An antibody Fv against a DUF3617 family protein

The surface covered by this antibody Fv lay on a DUF3617 family protein from the Rhizobium/Agrobacterium group. It consisted of several strands and their adjoining loops, with a run of methionine, isoleucine and valine bordered by arginines and other polar residues.

Target sequence: MKCCLYTAIALTYLGITGAAFADETPFLQSLAGDWIGGGMMKRSTSSSPINLDCNFKTQASGEALSMKGTCRGMIVITRAVSASIKANGTQYAGTYIGPSGGISGLQGKRSGEAINLAVRWSRVINGDRSATMTIQRVDANAIRIRTVDKDPTSGQQVVTSEINLRRD

Starting Fv: VH: QVQLKESGPGILQPSQTLSLTCSFSGFSLSEEFVAVSWIRQPSGKGLEWLAHINDLDEKSYNPSLKSRLKISKDTSNNQVFLKITSVDTADTATYYCVQESEGYWGQGTSVTVSS VL: DIVLTQSPGSLAVSLGQRATISCRASESLSKAFGKSMHWYQQKPGQPPKLLIYRASTRASGIPDRFSGSGSRTDFTLTINPVEADDVATYYCQQQDGDIFTFGAGTKLEIK

The two are predicted to dock like this:
């Protein structure tokens, strides 16, 4: 019995870390659910705020989060709002469809309780196609979504939307 | 100051197409959260909503009349249009255009369908 | 499909008293986002005017003697006290997203 002396070599993949894998799944699952709330938006950095009431449904599936909702303002006007983001490690990419319509790009990363996203608008808004969006887990039952854009005249950063949500 | 003014043919015959124009000022359909509706009222009767168009060019219609209605807009000229095909005497009414965002109404235009 | 039942069809009220107008929806509005109840006043020979939106919020320039209340299927417009200028027809309107339905109206008269 001389022919089967093959020692099983344990291959250790020392380059594979857990940090790039399921780390985002628990965070994204914590954002899943039905959410109700509101806040404000501005048509431009120089406009008066429009008060909004909003409902969202969020679904987490692995490293992806889908957010779909409706916001209501200006007496009878309703708007569908949606976002779809996917994590790869701590990096995020996705799309956003806001009250103005059009598909905007999202790209960024999570830091602590907040996903910080660079926005690339589908068109020029407030002088360019750039803004920032933050999706923050305020606590287990509260989310804040905030957009900041630069005023093209003054150069100041202006909060152009803020939606505060609580679990329904 | 939001103002809306309706215009139409006044009188037309059965089977024709009713064409209505809403000309407005004090707002634009290039602005977010803006919409215009058409609503009609037969003499001595109640209100009937017909159609809606918003700044995203999204349209909605009264389900019972949908096959006969077409709403459209010309944003650069501040106008909204409504067409009603195959009219009959039941389409005799005052027609209003309405800026839904802030609840402003035009004065209305009278339309009579007579045989 | 939403059906609105507005009652009464007509109402005669003495000056200084309370008028109550009812609107009932065939489906509940309280759990459907994007569904709202609105109230309009139409004086003879005039276009309608928005009084109350989203069940209870007064439109700009509407005096506080007009109030709206209710939820789910049952909504009420209250005028208290009634004044001579309130002679009009009152309509409820249900909104479901971008689809709108009017009630049949209630004529208010002074007796």
């Amino acid at each position: 019995m001389k022919c089967c002396l093959y020692t099983a070599i344990a291959l250790t993949y020392l380059g594979i870390t857990g940090a790039a894998f399921a780390d985002e799944t628990p965070f994204l699952q914590s954002l899943a659910g039905d959410w109700i709330g509101g806040g404000m938006m501005k048509r431009s950095t120089s406009s008066s705020p429009i008060n909004l009431d909003c409902n969202f449904k969020t679904q987490a599936s692995g490293e992806a989060l889908s957010m779909k909702g409706t916001c209501r303002g200006m007496i009878v006007i309703t708007r569908a709002v949606s976002a779809s983001i996917k994590a790869n490690g701590t990096q995020y990419a996705g799309t956003y469809i806001g009250p103005s319509g059009g598909i905007s790009g999202l790209q960024g990363k999570r830091s602590g309780e907040a996903i910080n996203l660079a926005v690339r608008w589908s068109r020029v808004i407030n002088g360019d196609r750039s803004a920032t969006m933050t999706i923050q887990r305020v606590d287990a039952n509260a989310i804040r979504i905030r957009t900041v854009d630069k005023d093209p005249t003054s150069g100041q950063q202006v909060v152009t939307s803020e939606i505060n949500l609580r679990r329904d | 100051q939001v103002q809306l003014k309706e215009s139409g043919p006044g009188i037309l015959q059965p089977s024709q197409t009713l064409s209505l124009t809403c000309s407005f000022s004090g707002f634009s359909l290039s602005e977010e959260f803006v919409a215009v509706s058409w609503i009609r009222q037969p003499s001595g009767k109640g209100l009937e909503w017909l159609a809606h168009i918003n700044d995203l060019d999204e349209k909605s219609y009264n389900p019972s009349l949908k096959s006969r209605l077409k709403i459209s807009k010309d944003t650069s000229n501040n106008q909204v249009f409504l067409k009603i095909t195959s009219v009959d005497t039941a389409d005799t009414a005052t027609y209003y255009c309405v800026q839904e965002s802030e609840g402003y109404w035009g004065q209305g235009t009278s339309v009579t369908v007579s045989s | 499909d939403i059906v609105l039942t507005q009652s009464p069809g007509s109402l005669a009220v003495s000056l200084g008293q309370r008028a109550t107008i009812s609107c009932r929806a065939s489906e509940s509005l309280s759990k459907a986002f994007g569904k709202s109840m609105h109230w309009y006043q139409q004086k003879p020979g005039q276009p309608p005017k928005l009084l109350i939106y989203r069940a209870s919020t007064r439109a700009s320039g509407i005096p506080d003697r007009f109030s709206g209340s209710g939820s789910r299927t049952d909504f009420t417009l209250t005028i208290n006290p009634v004044e001579a200028d309130d002679v009009a027809t009152y309509y409820c309107q249900q909104q479901d997203g971008d689809i709108f339905t009017f009630g049949a109206g209630t004529k208010l008269e002074i007796k």

Binder residues carry H: for the heavy chain or L: for the light chain, and target residues have no prefix. Numbering is sequential along each chain and follows no antibody scheme. All structures and effects came from computation, and none from experiment. Each step applied its swaps to the baseline, the best design up to that point.

Step 1 swapped S to G at position H:101, E to K at H:102 and I to L at L:99. The predicted binding outcome, compared with the starting Fv, was a loss. In CDR-H3, H:S101 had rested against M74 and I77, and H:E102 against M74, but their replacements only grazed this hydrophobic stretch. Although L:99 made no lasting contact, its neighbor L:F100 left V76. Looser packing probably explained the loss.

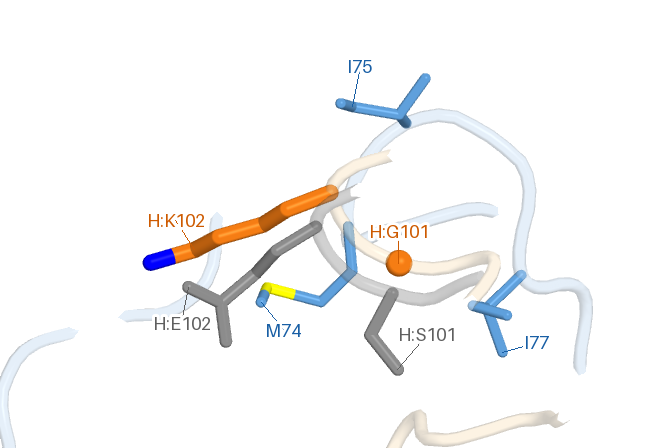
S to G at H:101 and E to K at H:102 beside M74, I75 and I77, with old side chains gray, new ones orange and target residues blue. Only one of the repeated predictions is pictured each time, with dashes for its possible hydrogen bonds; a bond that most other predictions lack is treated as absent in the text.

Step 2 introduced D to N at position H:55 and F to Y at L:33, and modelled affinity was compromised. The salt bridge from H:55 to R79 became a hydrogen bond. L:F33 had lain across D53, C54, N55, T70, C71 and R72, whereas tyrosine, just a hydroxyl larger, merely brushed N55. Either swap could have been responsible.

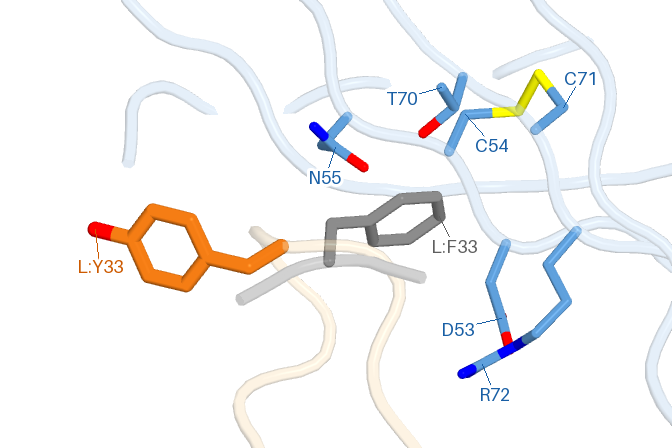
F to Y at L:33, with target residues D53 to N55 and T70 to R72.

In step 3, H to Y at position H:52 and A to F at L:59 seemed to help predicted binding. Neither original residue had a stable contact. The tyrosine just reached I77, while the phenylalanine in CDR-L2 joined L:L50 and L:Y53 around I75, plausibly burying more of that nonpolar side chain. Both swaps entered the baseline.

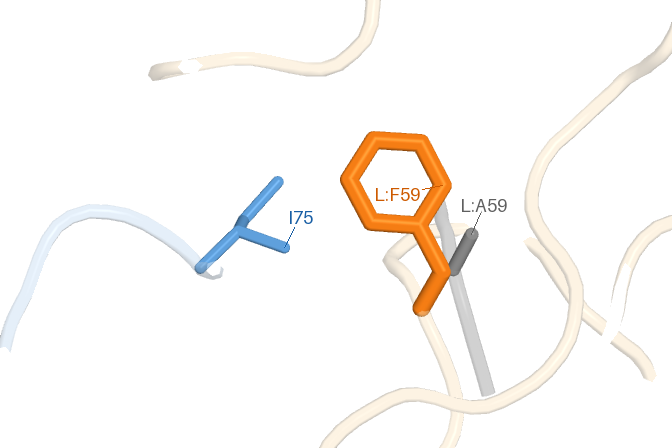
A to F at L:59, with target residue I75.

With E to T at position H:32 and E to F at H:102 in step 4, computed binding stayed put. Threonine kept the hydrogen bonds to R43 and S100, gave up a salt bridge to R123, and gained packing against M41 and P99. Phenylalanine lost the glutamate's contact with M74. These changes may have cancelled out, and the baseline stood.

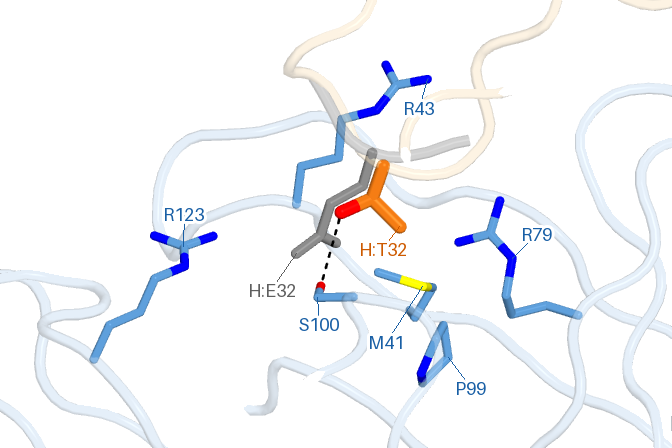
E to T at H:32, among target residues M41, R43, P99, S100 and R123.

For step 5, E to H at position H:100 and D to N at L:98, the predicted outcome was a gain. Their own contacts did not explain it, since H:100 still leaned on V76 and L:98 still skimmed T78. Among several nearby adjustments, H:S101 formed a backbone-to-backbone hydrogen bond with I75. Removing two negative charges may have eased the fit against this nonpolar loop. Both swaps were kept.

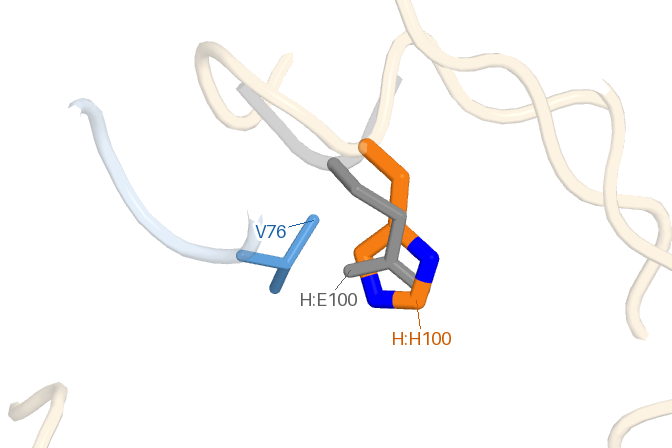
E to H at H:100, with target residue V76.

Step 6 brought L to I at position H:56 and R to Q at L:54, giving a severely compromised modelled affinity. Isoleucine preserved the packing against R79. L:R54, despite lying near the like-charged R72, had made a salt bridge with D53 and hydrogen bonds to the backbone of G73 and M74. Glutamine exchanged these for a bond to the I75 backbone, making it the likelier cause.

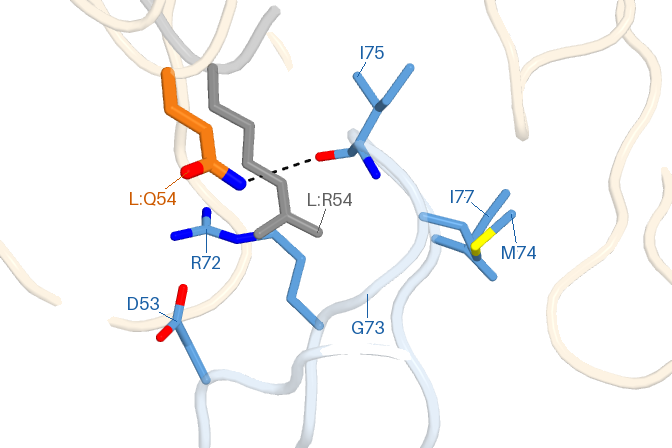
R to Q at L:54, with target residues D53 and R72 to I75.

The swaps of step 7, Y to R at position H:52 and L to E at H:56, appeared to hurt predicted binding badly. Arginine donated a hydrogen bond to the V76 backbone, and glutamate replaced leucine's packing on R79 with a salt bridge. These favorable-looking contacts left the result unexplained, although stripping water from two new charges could have cost more than the bonds repaid.

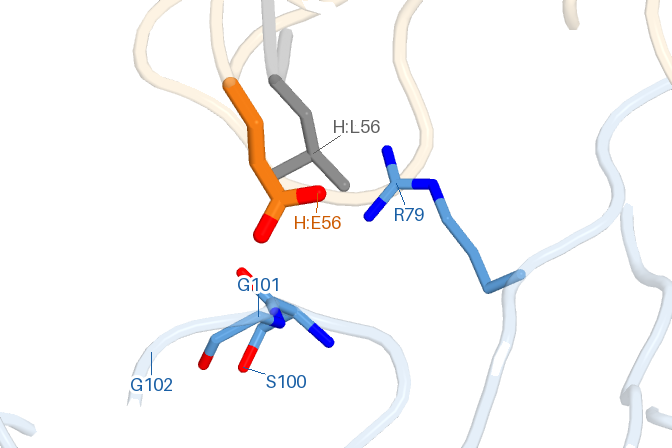
L to E at H:56, with target residues R79 and S100 to G102.

Step 8 combined L to F at position H:56, Y to V at L:53 and F to Q at L:59, and computed binding went down sharply. H:F56 extended beyond R79 to S100 and G101. Valine still met I75, but glutamine hardly did, and the backbone bond between H:S101 and I75 disappeared. Taking two aromatic rings away from I75 was a plausible cause.

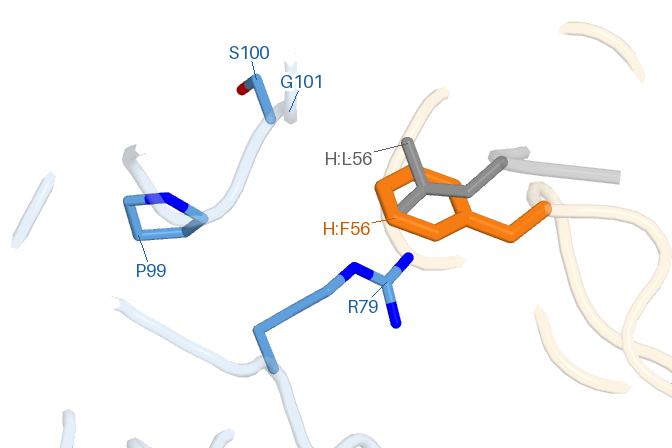
L to F at H:56, with target residues R79 and P99 to G101.

Step 9 made three swaps: S to T at position H:101, G to Q at L:34 and R to G at L:54. The predicted result was a large loss. Glutamine gained packing against T78, but the branched threonine kept only M74, losing I77 and the bond to I75. Glycine, with no side chain, forfeited the D53 salt bridge and arginine's hydrogen bonds. Both deficits probably contributed.

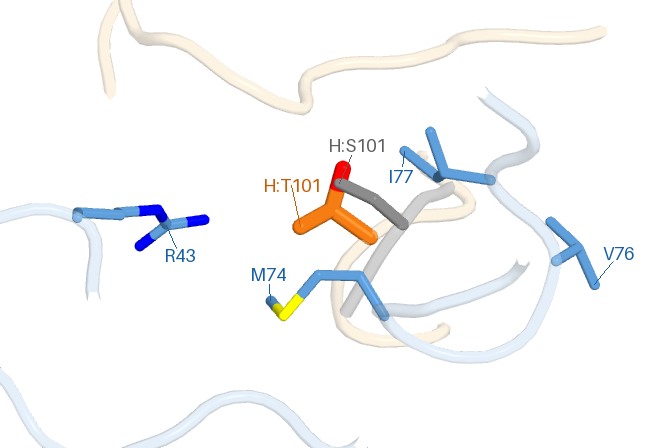
S to T at H:101, with target residues R43, M74, V76 and I77.

Introduced in step 10, N to K at position H:54 and S to W at L:36 left expected affinity greatly reduced. The original small, polar residues had sat at the fringes of R79 and R72, respectively. The variant could not be placed reliably on the target, so repulsion from lysine and crowding by tryptophan remained conjectures.

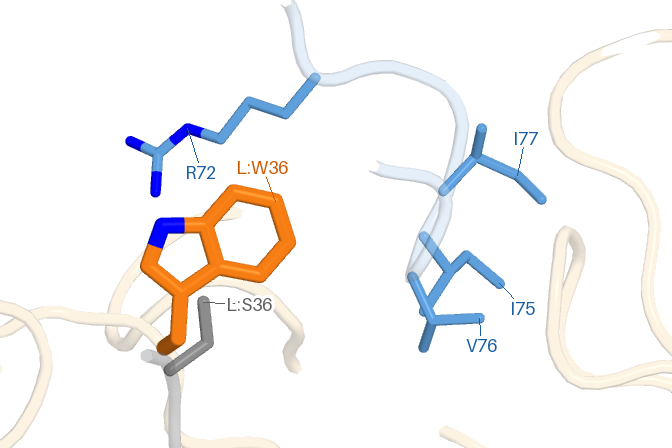
S to W at L:36, laid onto the earlier design's pose, with target residues R72 and I75 to I77.

In step 11, N to Y at position H:54, S to K at H:101 and K to N at L:35 seemed to do great harm to modelled binding. Tyrosine engaged I77 and R79, and L:35 stayed marginal to R72. H:K101, however, abandoned M74, I75 and I77 for I50. The whole Fv shifted, and H:E32 lost its bonds to R43 and R123. A long, charged side chain may not have fitted where serine had.

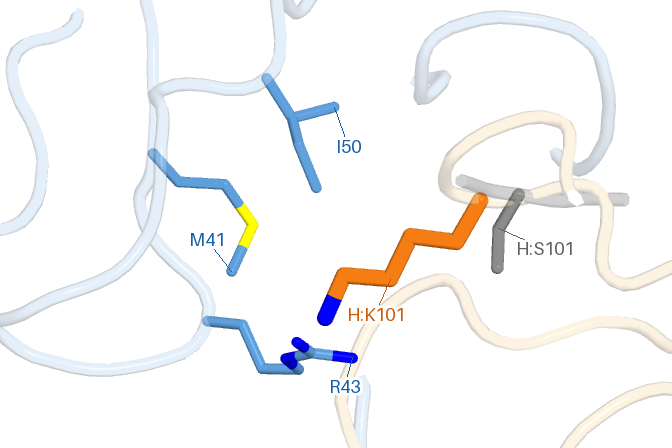
S to K at H:101, with the old binder laid onto the new pose beside M41, R43 and I50.

After D to M at position H:55 and G to S at L:34 in step 12, predicted binding fell steeply. Methionine lay against S100 and could not replace the salt bridge to R79, while H:E32 lost its bonds to S100 and R123. Only a glancing contact with T78 vanished at L:34, which pointed to the missing aspartate as the larger cost.

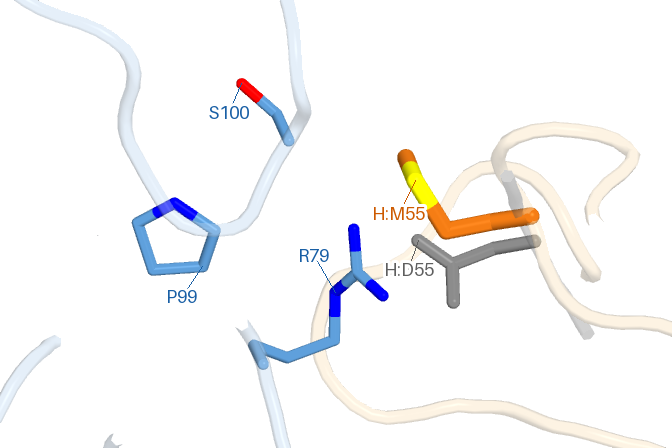
D to M at H:55, with target residues R79, P99 and S100.

For step 13, F to I at position H:33, S to D at H:101 and R to S at L:54, the computed outcome was a heavy loss. H:F33 had nestled among M41, I50, I77, R79 and P99, H:S101 had held the hydrophobic loop, and L:R54 had paired with D53. No dependable model of the new complex emerged, and the damage could not be apportioned.

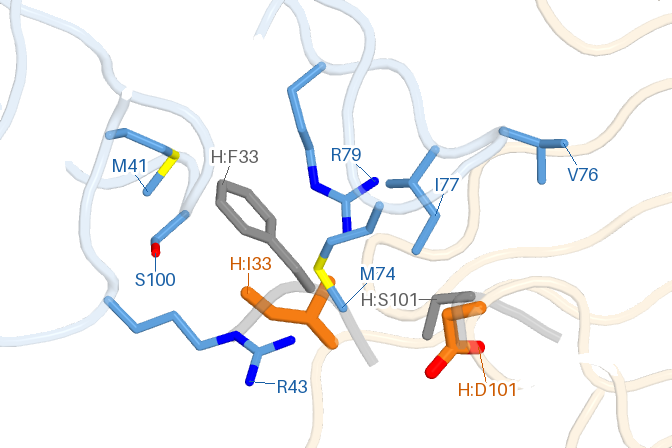
F to I at H:33 and S to D at H:101, with target residues including M41, M74, I77 and R79.

Step 14 introduced E to Q at position H:32, G to S at L:34 and A to V at L:55, and predicted affinity improved. Glutamine surrendered the R123 salt bridge but kept the hydrogen bonds to R43 and S100, adding packing against R43 and a bond to its backbone. L:S34 settled against T78, which it had not done in step 12, and L:55 stayed clear of the target. No swap could be credited alone, and all three joined the baseline.

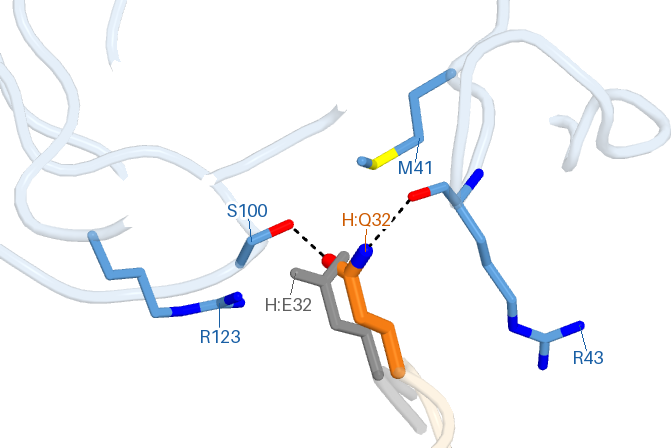
E to Q at H:32, with target residues M41, R43, S100 and R123.

In step 15, N to K at position H:54, F to L at L:33 and F to V at L:59 appeared to hurt computed binding severely. Lysine bonded to the T78 backbone but put a positive charge beside R79. Leucine lost the ring's reach to I36 and T70, valine fell short of I75, and H:Q32 loosened at R43 and S100. Repulsion and reduced packing were both likely factors.

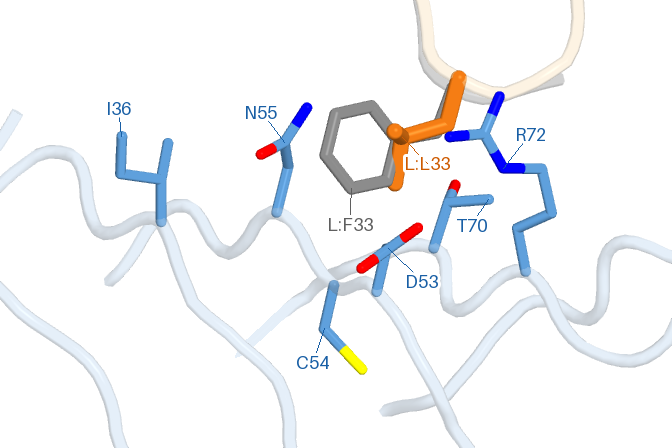
F to L at L:33, with target residues I36, D53 to N55, T70 and R72.

With S to W at position H:101 and S to V at L:34 in step 16, predicted binding dropped far below the baseline. Tryptophan touched M74 and I77 but lost the backbone bond to I75, and valine left T78 for a faint contact with T70. The extra bulk may have prevented the backbones from meeting.

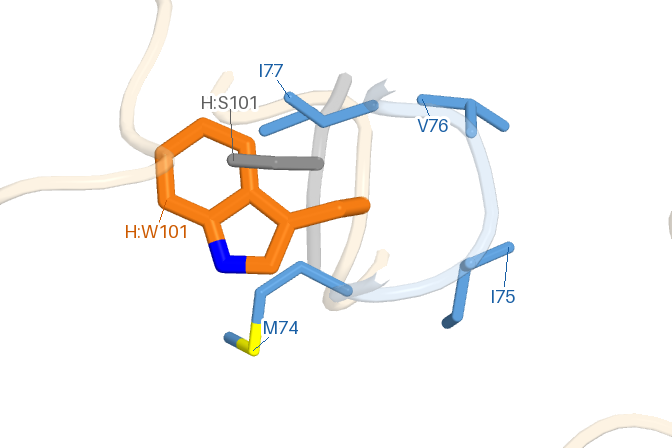
S to W at H:101, with target residues M74 to I77.

The best design was that of step 14, which also carried the swaps from steps 3 and 5. Its interface was modelled with confidence, and it was predicted to bind far better than the starting Fv.

Final Fv: VH: QVQLKESGPGILQPSQTLSLTCSFSGFSLSEQFVAVSWIRQPSGKGLEWLAYINDLDEKSYNPSLKSRLKISKDTSNNQVFLKITSVDTADTATYYCVQHSEGYWGQGTSVTVSS VL: DIVLTQSPGSLAVSLGQRATISCRASESLSKAFSKSMHWYQQKPGQPPKLLIYRVSTRFSGIPDRFSGSGSRTDFTLTINPVEADDVATYYCQQQDGNIFTFGAGTKLEIK

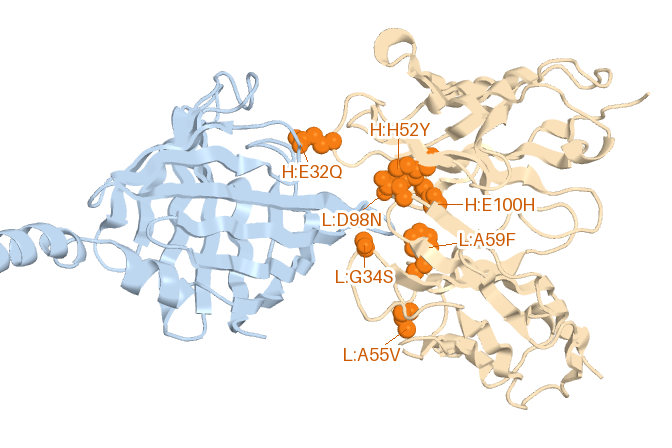
The final complex, with the target pale blue, the binder pale orange and side chains that differ from the start as orange spheres.

Overall, the predictions favored enclosing the target's hydrophobic run from M74 to I77, with aromatic L:Y53 and L:F59 against I75, and H:H100, L:H38, L:Q95 and L:F100 around V76. Phenylalanines at H:33 and L:33 covered the neighboring strands. Serine suited H:101, where its backbone could bond to I75, and every variant replacing it fared worse, though always alongside other swaps.

The preferred polar partners were aspartate at H:55 for R79, arginine at L:54 for D53 and the loop backbone, and a hydrogen-bonding residue such as glutamine at H:32 for R43 and S100. The R123 salt bridge appeared dispensable. The predictions disfavored designs that removed the aromatic rings or the salt bridges to R79 and D53, put lysine at H:54, added charges at H:52 and H:56, or placed bulky side chains at H:101 or L:36.